# Side-chain variants of a minibinder against Pseudomonas putida peptidoglycan-associated lipoprotein

The starting design was an 86-residue minibinder that set two helices and a loop against a largely helical patch of peptidoglycan-associated lipoprotein from Pseudomonas putida. All structures and effects on binding described here were computed, and none was measured.

Target sequence: CSSKGGDNAGEGAAVDPNAGYGANTGAVDGSLSEEAALRAITTFYFEYDSSDLKPEAMRALDVHAKDLKANGNRVVLEGNTDERGTREYNMALGERRAKAVQRYLVLQGVSPAQLELVSYGEERPVATGNDEQSWAQNRRVELRK

Starting binder sequence: SAKGLSPAELRERMRELADETRFLRDEAREEGDRELAREVQRLLDEVEGARPGDYADALDDLQRRFAELARELMRRNPDKFPRPLQ

The predicted pose of the binder on its target:
Amino acid sequence: CSSKGGDNAGEGAAVDPNAGYGANTGAVDGSLSEEAALRAITTFYFEYDSSDLKPEAMRALDVHAKDLKANGNRVVLEGNTDERGTREYNMALGERRAKAVQRYLVLQGVSPAQLELVSYGEERPVATGNDEQSWAQNRRVELRK
Amino acid sequence: SAKGLSPAELRERMRELADETRFLRDEAREEGDRELAREVQRLLDEVEGARPGDYADALDDLQRRFAELARELMRRNPDKFPRPLQ
Repeated sequence: CSSKGGDNAGEGAAVDPNAGYGANTGAVDGSLSEEAALRAITTFYFEYDSSDLKPEAMRALDVHAKDLKANGNRVVLEGNTDERGTREYNMALGERRAKAVQRYLVLQGVSPAQLELVSYGEERPVATGNDEQSWAQNRRVELRK
Repeated sequence: SAKGLSPAELRERMRELADETRFLRDEAREEGDRELAREVQRLLDEVEGARPGDYADALDDLQRRFAELARELMRRNPDKFPRPLQ
């Protein structure tokens, strides 16, 4: 049976980069635990030409680090960019973004052996428009379980 | 936590801690923080030098000290690790 019904939220969540992490996290804060909302965030966004983690990404990653320490599971950190710049530059930027997430998780006590890093550079866009809204969605690291 | 872990689990947890501590040392070196890198190296030496018979008694303390040094690295590099929310 398909698990694609619209009535379950079993998949990781991507936060709209233009709305900011806090707005989306706040939207689920009511009777739900903040930890459960943060756990659902598996896409972490970056500013143009940056590999610096945002504070809200660190909050979600704290929850993932707790889970990874408890279960020992291996995950893949997939670094991505928008298409501006060369393919070679964007492969390196994607790698730096994935490394920033890896670094933070290890500092929270996750074993480096649990973390595989991949950079896709600009090759795996989730949005293809030639505008900031599309570019912001592509500047991301995805945590794949 | 060391409570209830088998000898095999303790060995694995100590190996993981050594890997994490080596990672932290390398990060401190990359930042040019020689003082912190030396402090982390001392912790790494303790982790790598611990005898298997002592793992159950040492693990929680060594993990706590790793966490303290990791927090110090983040505190010293706020551009890479913005302040946590209150």

On helix 1 of the binder, Phe23 lay against target Gln102, Arg103, Val106 and Pro112, and Glu27 formed a salt bridge with target Arg103. Binder Glu16, Asp19 and Glu20 together covered target Val106 and the stretch from Gly109 to Pro112. From helix 3, Ala70, Leu73 and Met74 gathered around target Leu107. In the binder's following loop, Lys80 sat near the like charge of target Arg103, Phe81 rested on the same target helix, and Pro82 reached target Pro55 and Met58.

## 1. Phenylalanine 81 to tyrosine

Mutating binder phenylalanine 81 to tyrosine was predicted to boost binding. The original loop residue had lain against target Arg103, Tyr104 and Leu107. Tyrosine stayed on Tyr104 and Leu107 and formed a hydrogen bond to Arg103. A ring with a polar tip plausibly suits this boundary between nonpolar and charged surface. The variant became the best design so far.

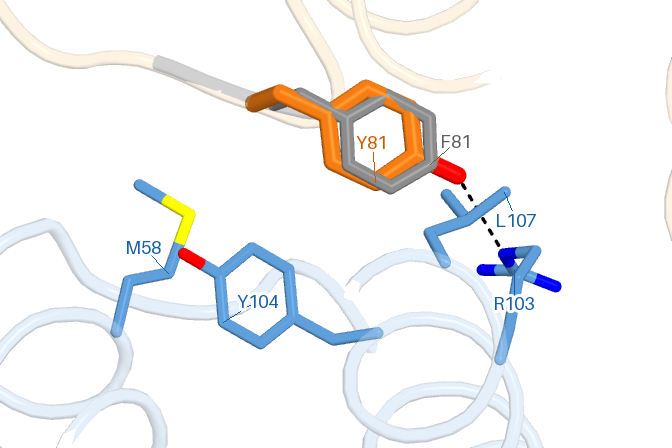
Phenylalanine 81 to tyrosine, with the old side chain in gray, the new one in orange, and target Met58, Arg103, Tyr104 and Leu107 in blue. Dashes in these pictures mark polar contacts in a single prediction; some don't hold up in repeat predictions, and the text doesn't count them.

## 2. Glutamate 12 to arginine and phenylalanine 66 to tyrosine

With glutamate 12 changed to arginine and phenylalanine 66 to tyrosine, the binder scored below the best design so far. Position 12, on helix 1, made no lasting target contact in either form. On helix 3, Phe66 had only grazed target Val106, Leu107 and Gly109, whereas Tyr66 hydrogen-bonded to the Val106 backbone.

Some new contacts appeared elsewhere, but binder Tyr81 lost its hydrogen bond to target Arg103 and its contact with Tyr104, and binder Pro82 left target Pro55. These losses may have outweighed the gains. Neither mutation was kept.

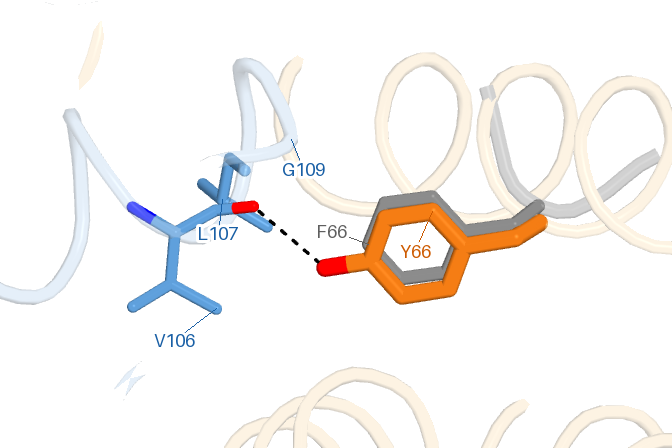
Phenylalanine 66 to tyrosine, beside target Val106, Leu107 and Gly109.

## 3. Phenylalanine 23 to glutamate and arginine 83 to isoleucine

Predicted affinity was far lower after mutating phenylalanine 23 to glutamate and arginine 83 to isoleucine. The binder could no longer be placed reliably on the target. Its Phe23 had spanned target Gln102, Arg103, Val106 and Pro112, while its loop residue Arg83 had touched target Met58 and formed a salt bridge with Asp62. Replacing a central aromatic ring with a charge seems the likelier cause, although this step did not separate the mutations. Both were discarded.

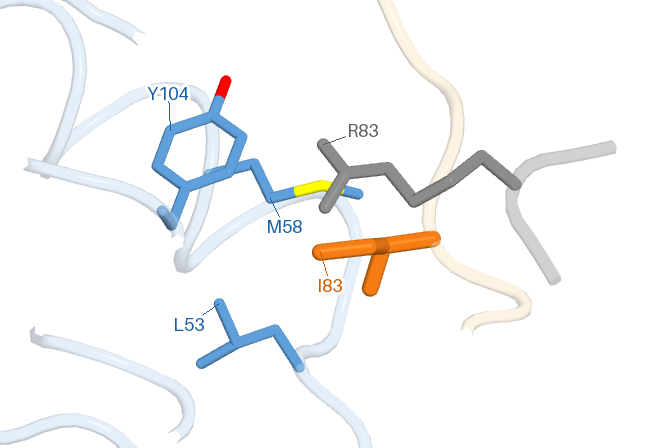
Arginine 83 to isoleucine near target Leu53, Met58 and Tyr104, with the old binder overlaid on the new pose.

## 4. Phenylalanine 66 to tyrosine

On its own, phenylalanine 66 to tyrosine underperformed the best design so far in silico. The hydrogen bond to the target Val106 backbone formed again, and binder Glu20 and Pro84 gained contacts with target Ser111 and Arg59, respectively. However, target Arg103 lost both its salt bridge to binder Glu27 and its hydrogen bond to Tyr81, and binder Phe23 came off target Gln102. In this background, accommodating the hydroxyl apparently disturbed other parts of the interface, and Phe66 was retained.

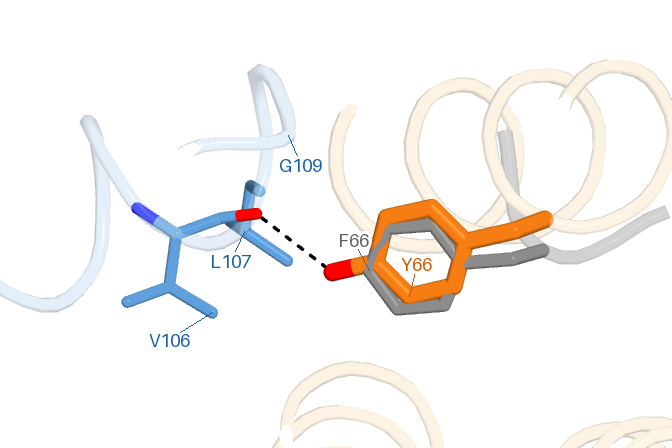
The single mutation of phenylalanine 66 to tyrosine, with target Val106, Leu107 and Gly109.

## 5. Glutamate 27 to aspartate and proline 82 to tryptophan

Changing glutamate 27 to aspartate and proline 82 to tryptophan was predicted to diminish binding sharply. No dependable pose emerged, so only the old contacts offer clues. The shorter aspartate may have fallen short of target Arg103, and tryptophan put a bulky ring where a compact, rigid proline had met target Pro55 and Met58. Either could have been responsible, and neither was carried forward.

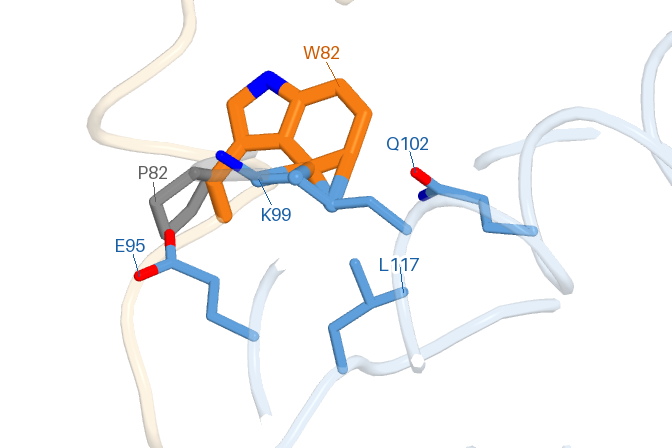
Proline 82 to tryptophan, with target Glu95, Lys99, Gln102 and Leu117 and the old binder superimposed on the new pose.

## 6. Arginine 83 to tyrosine

Mutating arginine 83 to tyrosine left predicted affinity about the same. The tyrosine kept the contact with target Met58 but gave up the salt bridge to Asp62, and binder Tyr81 lost its hydrogen bond to target Arg103. This suggests that neither polar interaction was essential, or that the ring compensated for them. The best design so far kept Arg83.

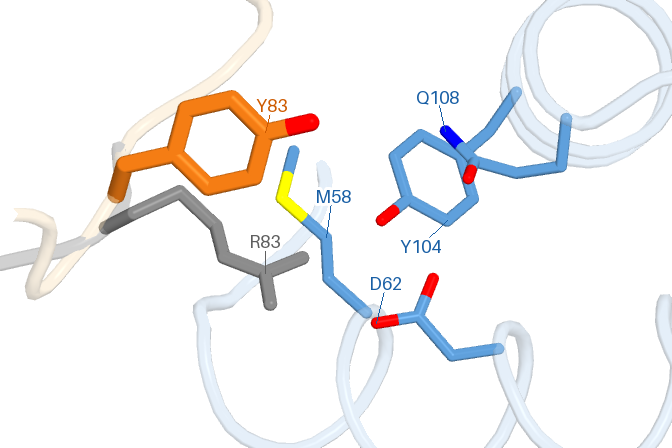
Arginine 83 to tyrosine, among target Met58, Asp62, Tyr104 and Gln108.

## 7. Glutamate 27 to tryptophan and proline 82 to phenylalanine

The variant combining glutamate 27 to tryptophan with proline 82 to phenylalanine scored far below the best design so far. Its position on the target was uncertain. Large aromatic groups had replaced both the acidic partner of target Arg103 and the proline that lay on target Pro55 and Met58. As in step 5, the loop may have depended on proline for its shape, but position 27 changed on both occasions and could equally have mattered. The pair was dropped.

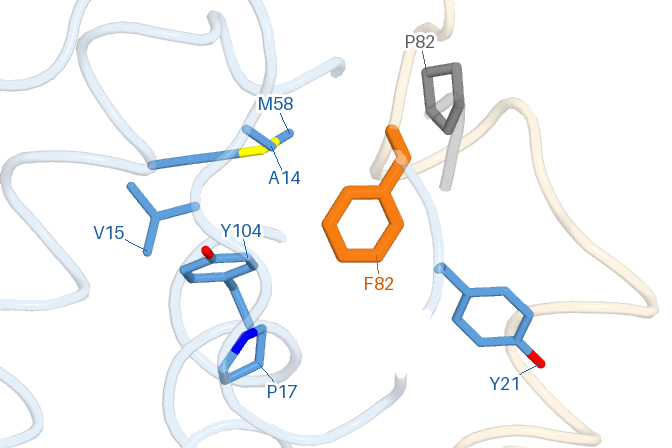
Proline 82 to phenylalanine, with target residues including Pro17, Tyr21, Met58 and Tyr104 and the old binder overlaid on the new pose.

## 8. Glutamate 20 to serine and arginine 83 to isoleucine

Together, glutamate 20 to serine and arginine 83 to isoleucine scored about level with the best design so far. Binder Glu20 had stretched across target Val106, Gly109, Val110 and Ser111, and the smaller serine instead hydrogen-bonded to the Val110 backbone. Ile83 found no stable partner, and binder Glu27 lost its salt bridge to target Arg103. Neither mutation was adopted, but the tolerance of Ile83 here points to the change at Phe23 as the main problem in step 3.

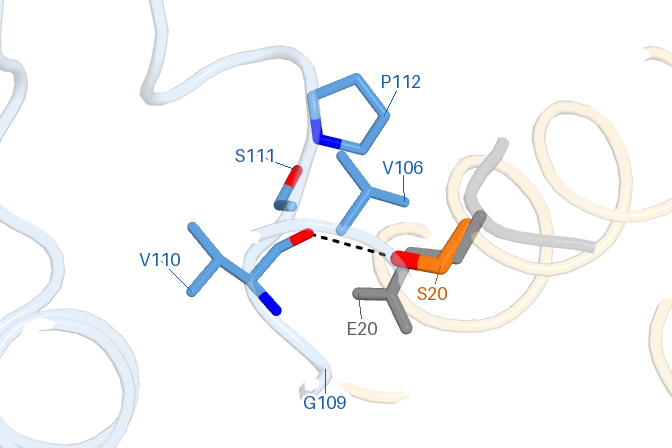
Glutamate 20 to serine, facing target Val106 and Gly109 through Pro112.

## 9. Glutamate 16 to leucine

The mutation of glutamate 16 to leucine underperformed by a wide margin in silico. Glu16, on helix 1, had touched only target Ser111, yet the leucine variant had no trustworthy pose. A nonpolar side chain may be poorly suited to this polar spot, though so modest a contact does not explain the size of the effect. Glu16 stayed.

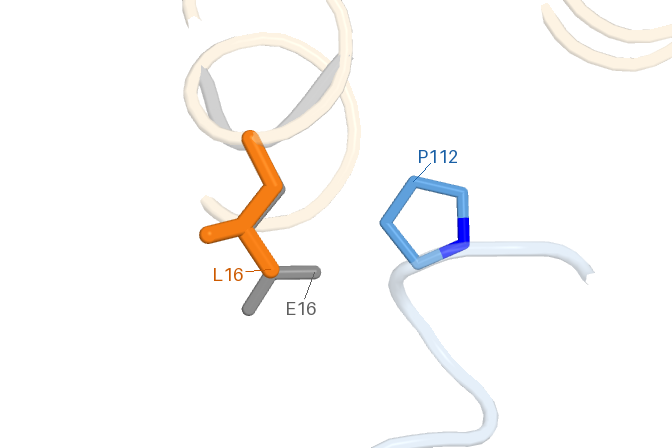
Glutamate 16 to leucine near target Pro112, with the old binder superimposed on the new pose.

## 10. Phenylalanine 66 to methionine

Changing phenylalanine 66 to methionine gave a much lower predicted affinity. The complex could not be modelled with confidence, even though Phe66 had made only glancing contact with target Val106, Leu107 and Gly109. One possibility is that a rigid ring here supports the binder's own helices in a way that flexible methionine cannot. The mutation was set aside.

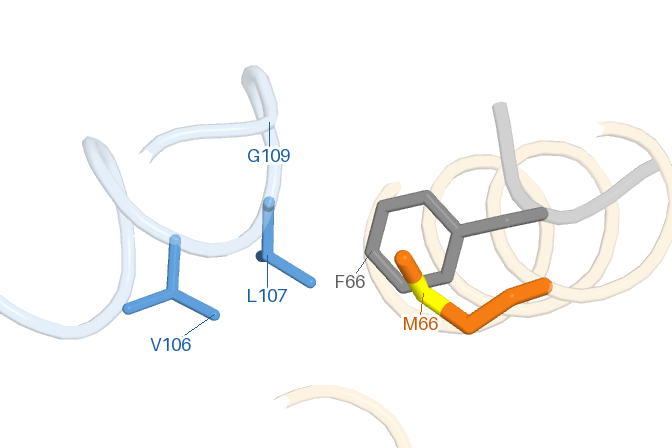
Phenylalanine 66 to methionine, next to target Val106, Leu107 and Gly109.

## 11. Leucine 73 to phenylalanine

Leucine 73 to phenylalanine was predicted to boost binding slightly. Both side chains reached from helix 3 to target Leu107, and the larger ring may have covered that nonpolar residue a little more fully. Elsewhere, binder Pro82 lost contact with target Pro55. The variant, carrying Phe73 and Tyr81, became the best design so far.

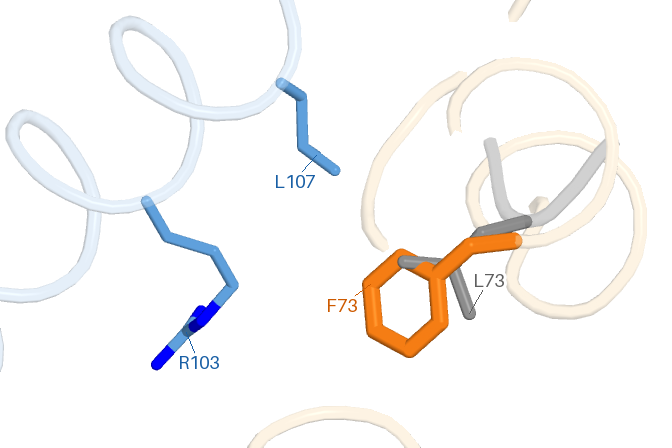
Leucine 73 to phenylalanine, with target Arg103 and Leu107.

## 12. Glutamate 20 to alanine and phenylalanine 66 to tyrosine

Pairing glutamate 20 to alanine with phenylalanine 66 to tyrosine produced a binder that outperformed the best design so far in silico. Ala20 gave up the broad contact of glutamate and merely brushed target Val106 and Pro112. Tyr66 again hydrogen-bonded to the target Val106 backbone, now without the losses seen in steps 2 and 4, although binder Arg83 came near the like charge of target Arg59.

Positions 20 and 66 both faced target Val106, so shrinking one may have made room for the hydroxyl on the other. That remains an inference, since Ala20 was not tested alone and Phe73 had also been added since those steps. Both mutations were carried forward.

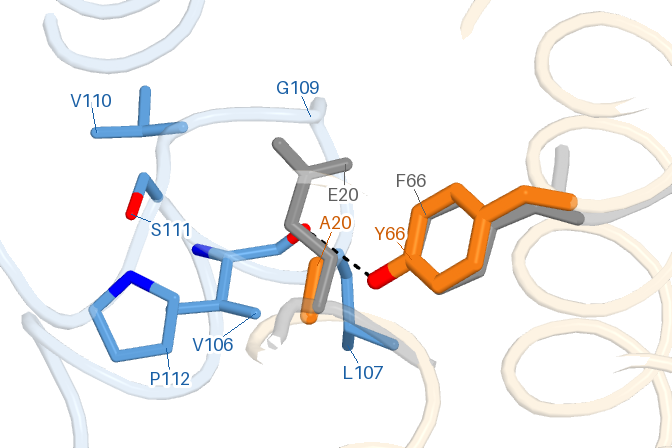
Glutamate 20 to alanine and phenylalanine 66 to tyrosine, around target Val106, Leu107 and Gly109 through Pro112.

## 13. Phenylalanine 73 to tyrosine and arginine 83 to tryptophan

Mutating phenylalanine 73 to tyrosine and arginine 83 to tryptophan was predicted to diminish binding. Tyr73 remained on target Leu107, while Trp83 removed the like-charge pairing with target Arg59 and settled on Pro55 and Met58. Binder Tyr81 also reached Met58, and target Pro112 exchanged its contact with binder Phe23 for one with Ala20. A hydroxyl in nonpolar surroundings or the bulk of tryptophan might have been costly, but the contacts do not settle the cause. Neither mutation was kept.

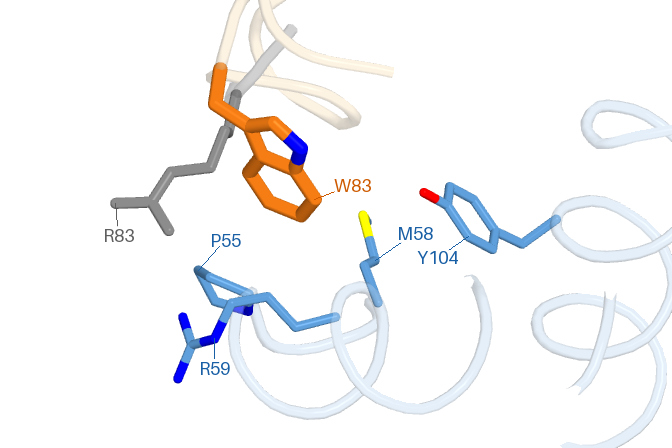
Arginine 83 to tryptophan, beside target Pro55, Met58, Arg59 and Tyr104.

## 14. Glutamate 27 to methionine and arginine 83 to tyrosine

Predicted affinity was higher with glutamate 27 changed to methionine and arginine 83 to tyrosine. Met27 kept the contact with target Arg103 and extended to Leu107, while binder Glu30 took over the salt bridge to Arg103. Tyr83 rested on target Pro55 and removed the positive charge near Arg59. Added nonpolar contact and reduced repulsion could both have contributed, and this step did not distinguish them. Both mutations were retained.

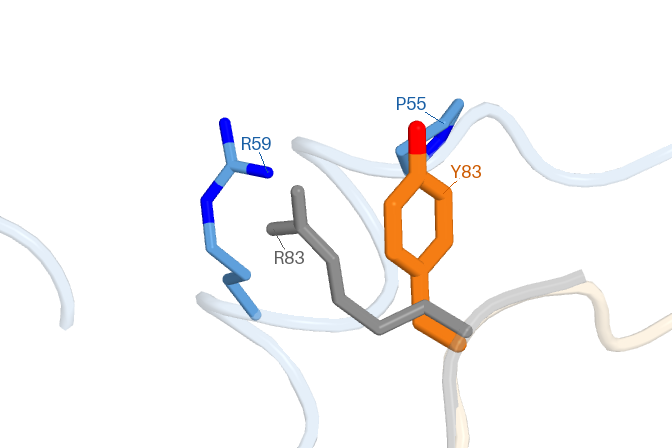
Arginine 83 to tyrosine, with target Pro55 and Arg59.

## The best design and what the predictions favor

The design from step 14 was the best overall, scoring far above the start with a confidently predicted interface. It differed from the start by Ala20, Met27, Tyr66, Phe73, Tyr81 and Tyr83.

Final binder sequence: SAKGLSPAELRERMRELADATRFLRDMAREEGDRELAREVQRLLDEVEGARPGDYADALDDLQRRYAELAREFMRRNPDKYPYPLQ

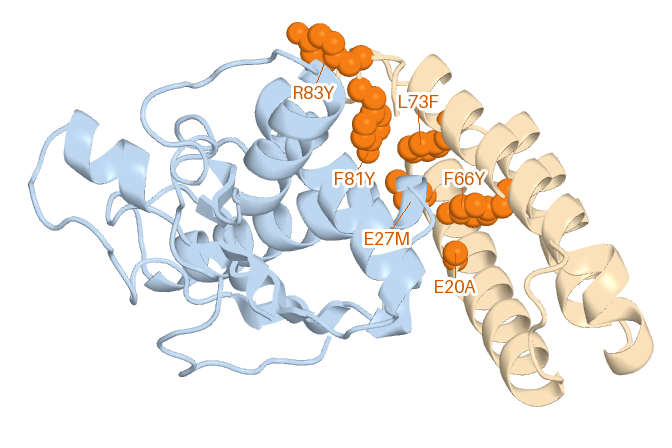
The whole final complex, with the target in pale blue, the binder in pale orange and the side chains that differ from the start as orange spheres.

The predictions favor a largely nonpolar binder face over the target helix bearing Arg103, Val106 and Leu107. An aromatic Phe23 covers target Gln102, Arg103, Val106 and Pro112, while binder Met27, Ala70, Phe73 and Met74 surround target Leu107. Tyrosine is preferred at binder position 81, against target Tyr104 and Leu107, although its early hydrogen bond was absent from the final interface.

Around this core, the favored binder has Glu16 beside target Ser111, Asp19 on Pro112, and an acidic partner for Arg103, supplied in the end by Glu30. Its Tyr66 bonds to the target backbone, an arrangement that scored well only alongside a small Ala20 and Phe73. Position 83 is more permissive, and an uncharged tyrosine fits against target Pro55.

The predictions argue against leucine at binder position 16, methionine at 66, and Tyr66 with Glu20 and Leu73 still in place. Less directly, because the evidence came from paired mutations, they also disfavor a negative charge at 23, large aromatics in place of Pro82, and Tyr73 combined with Trp83.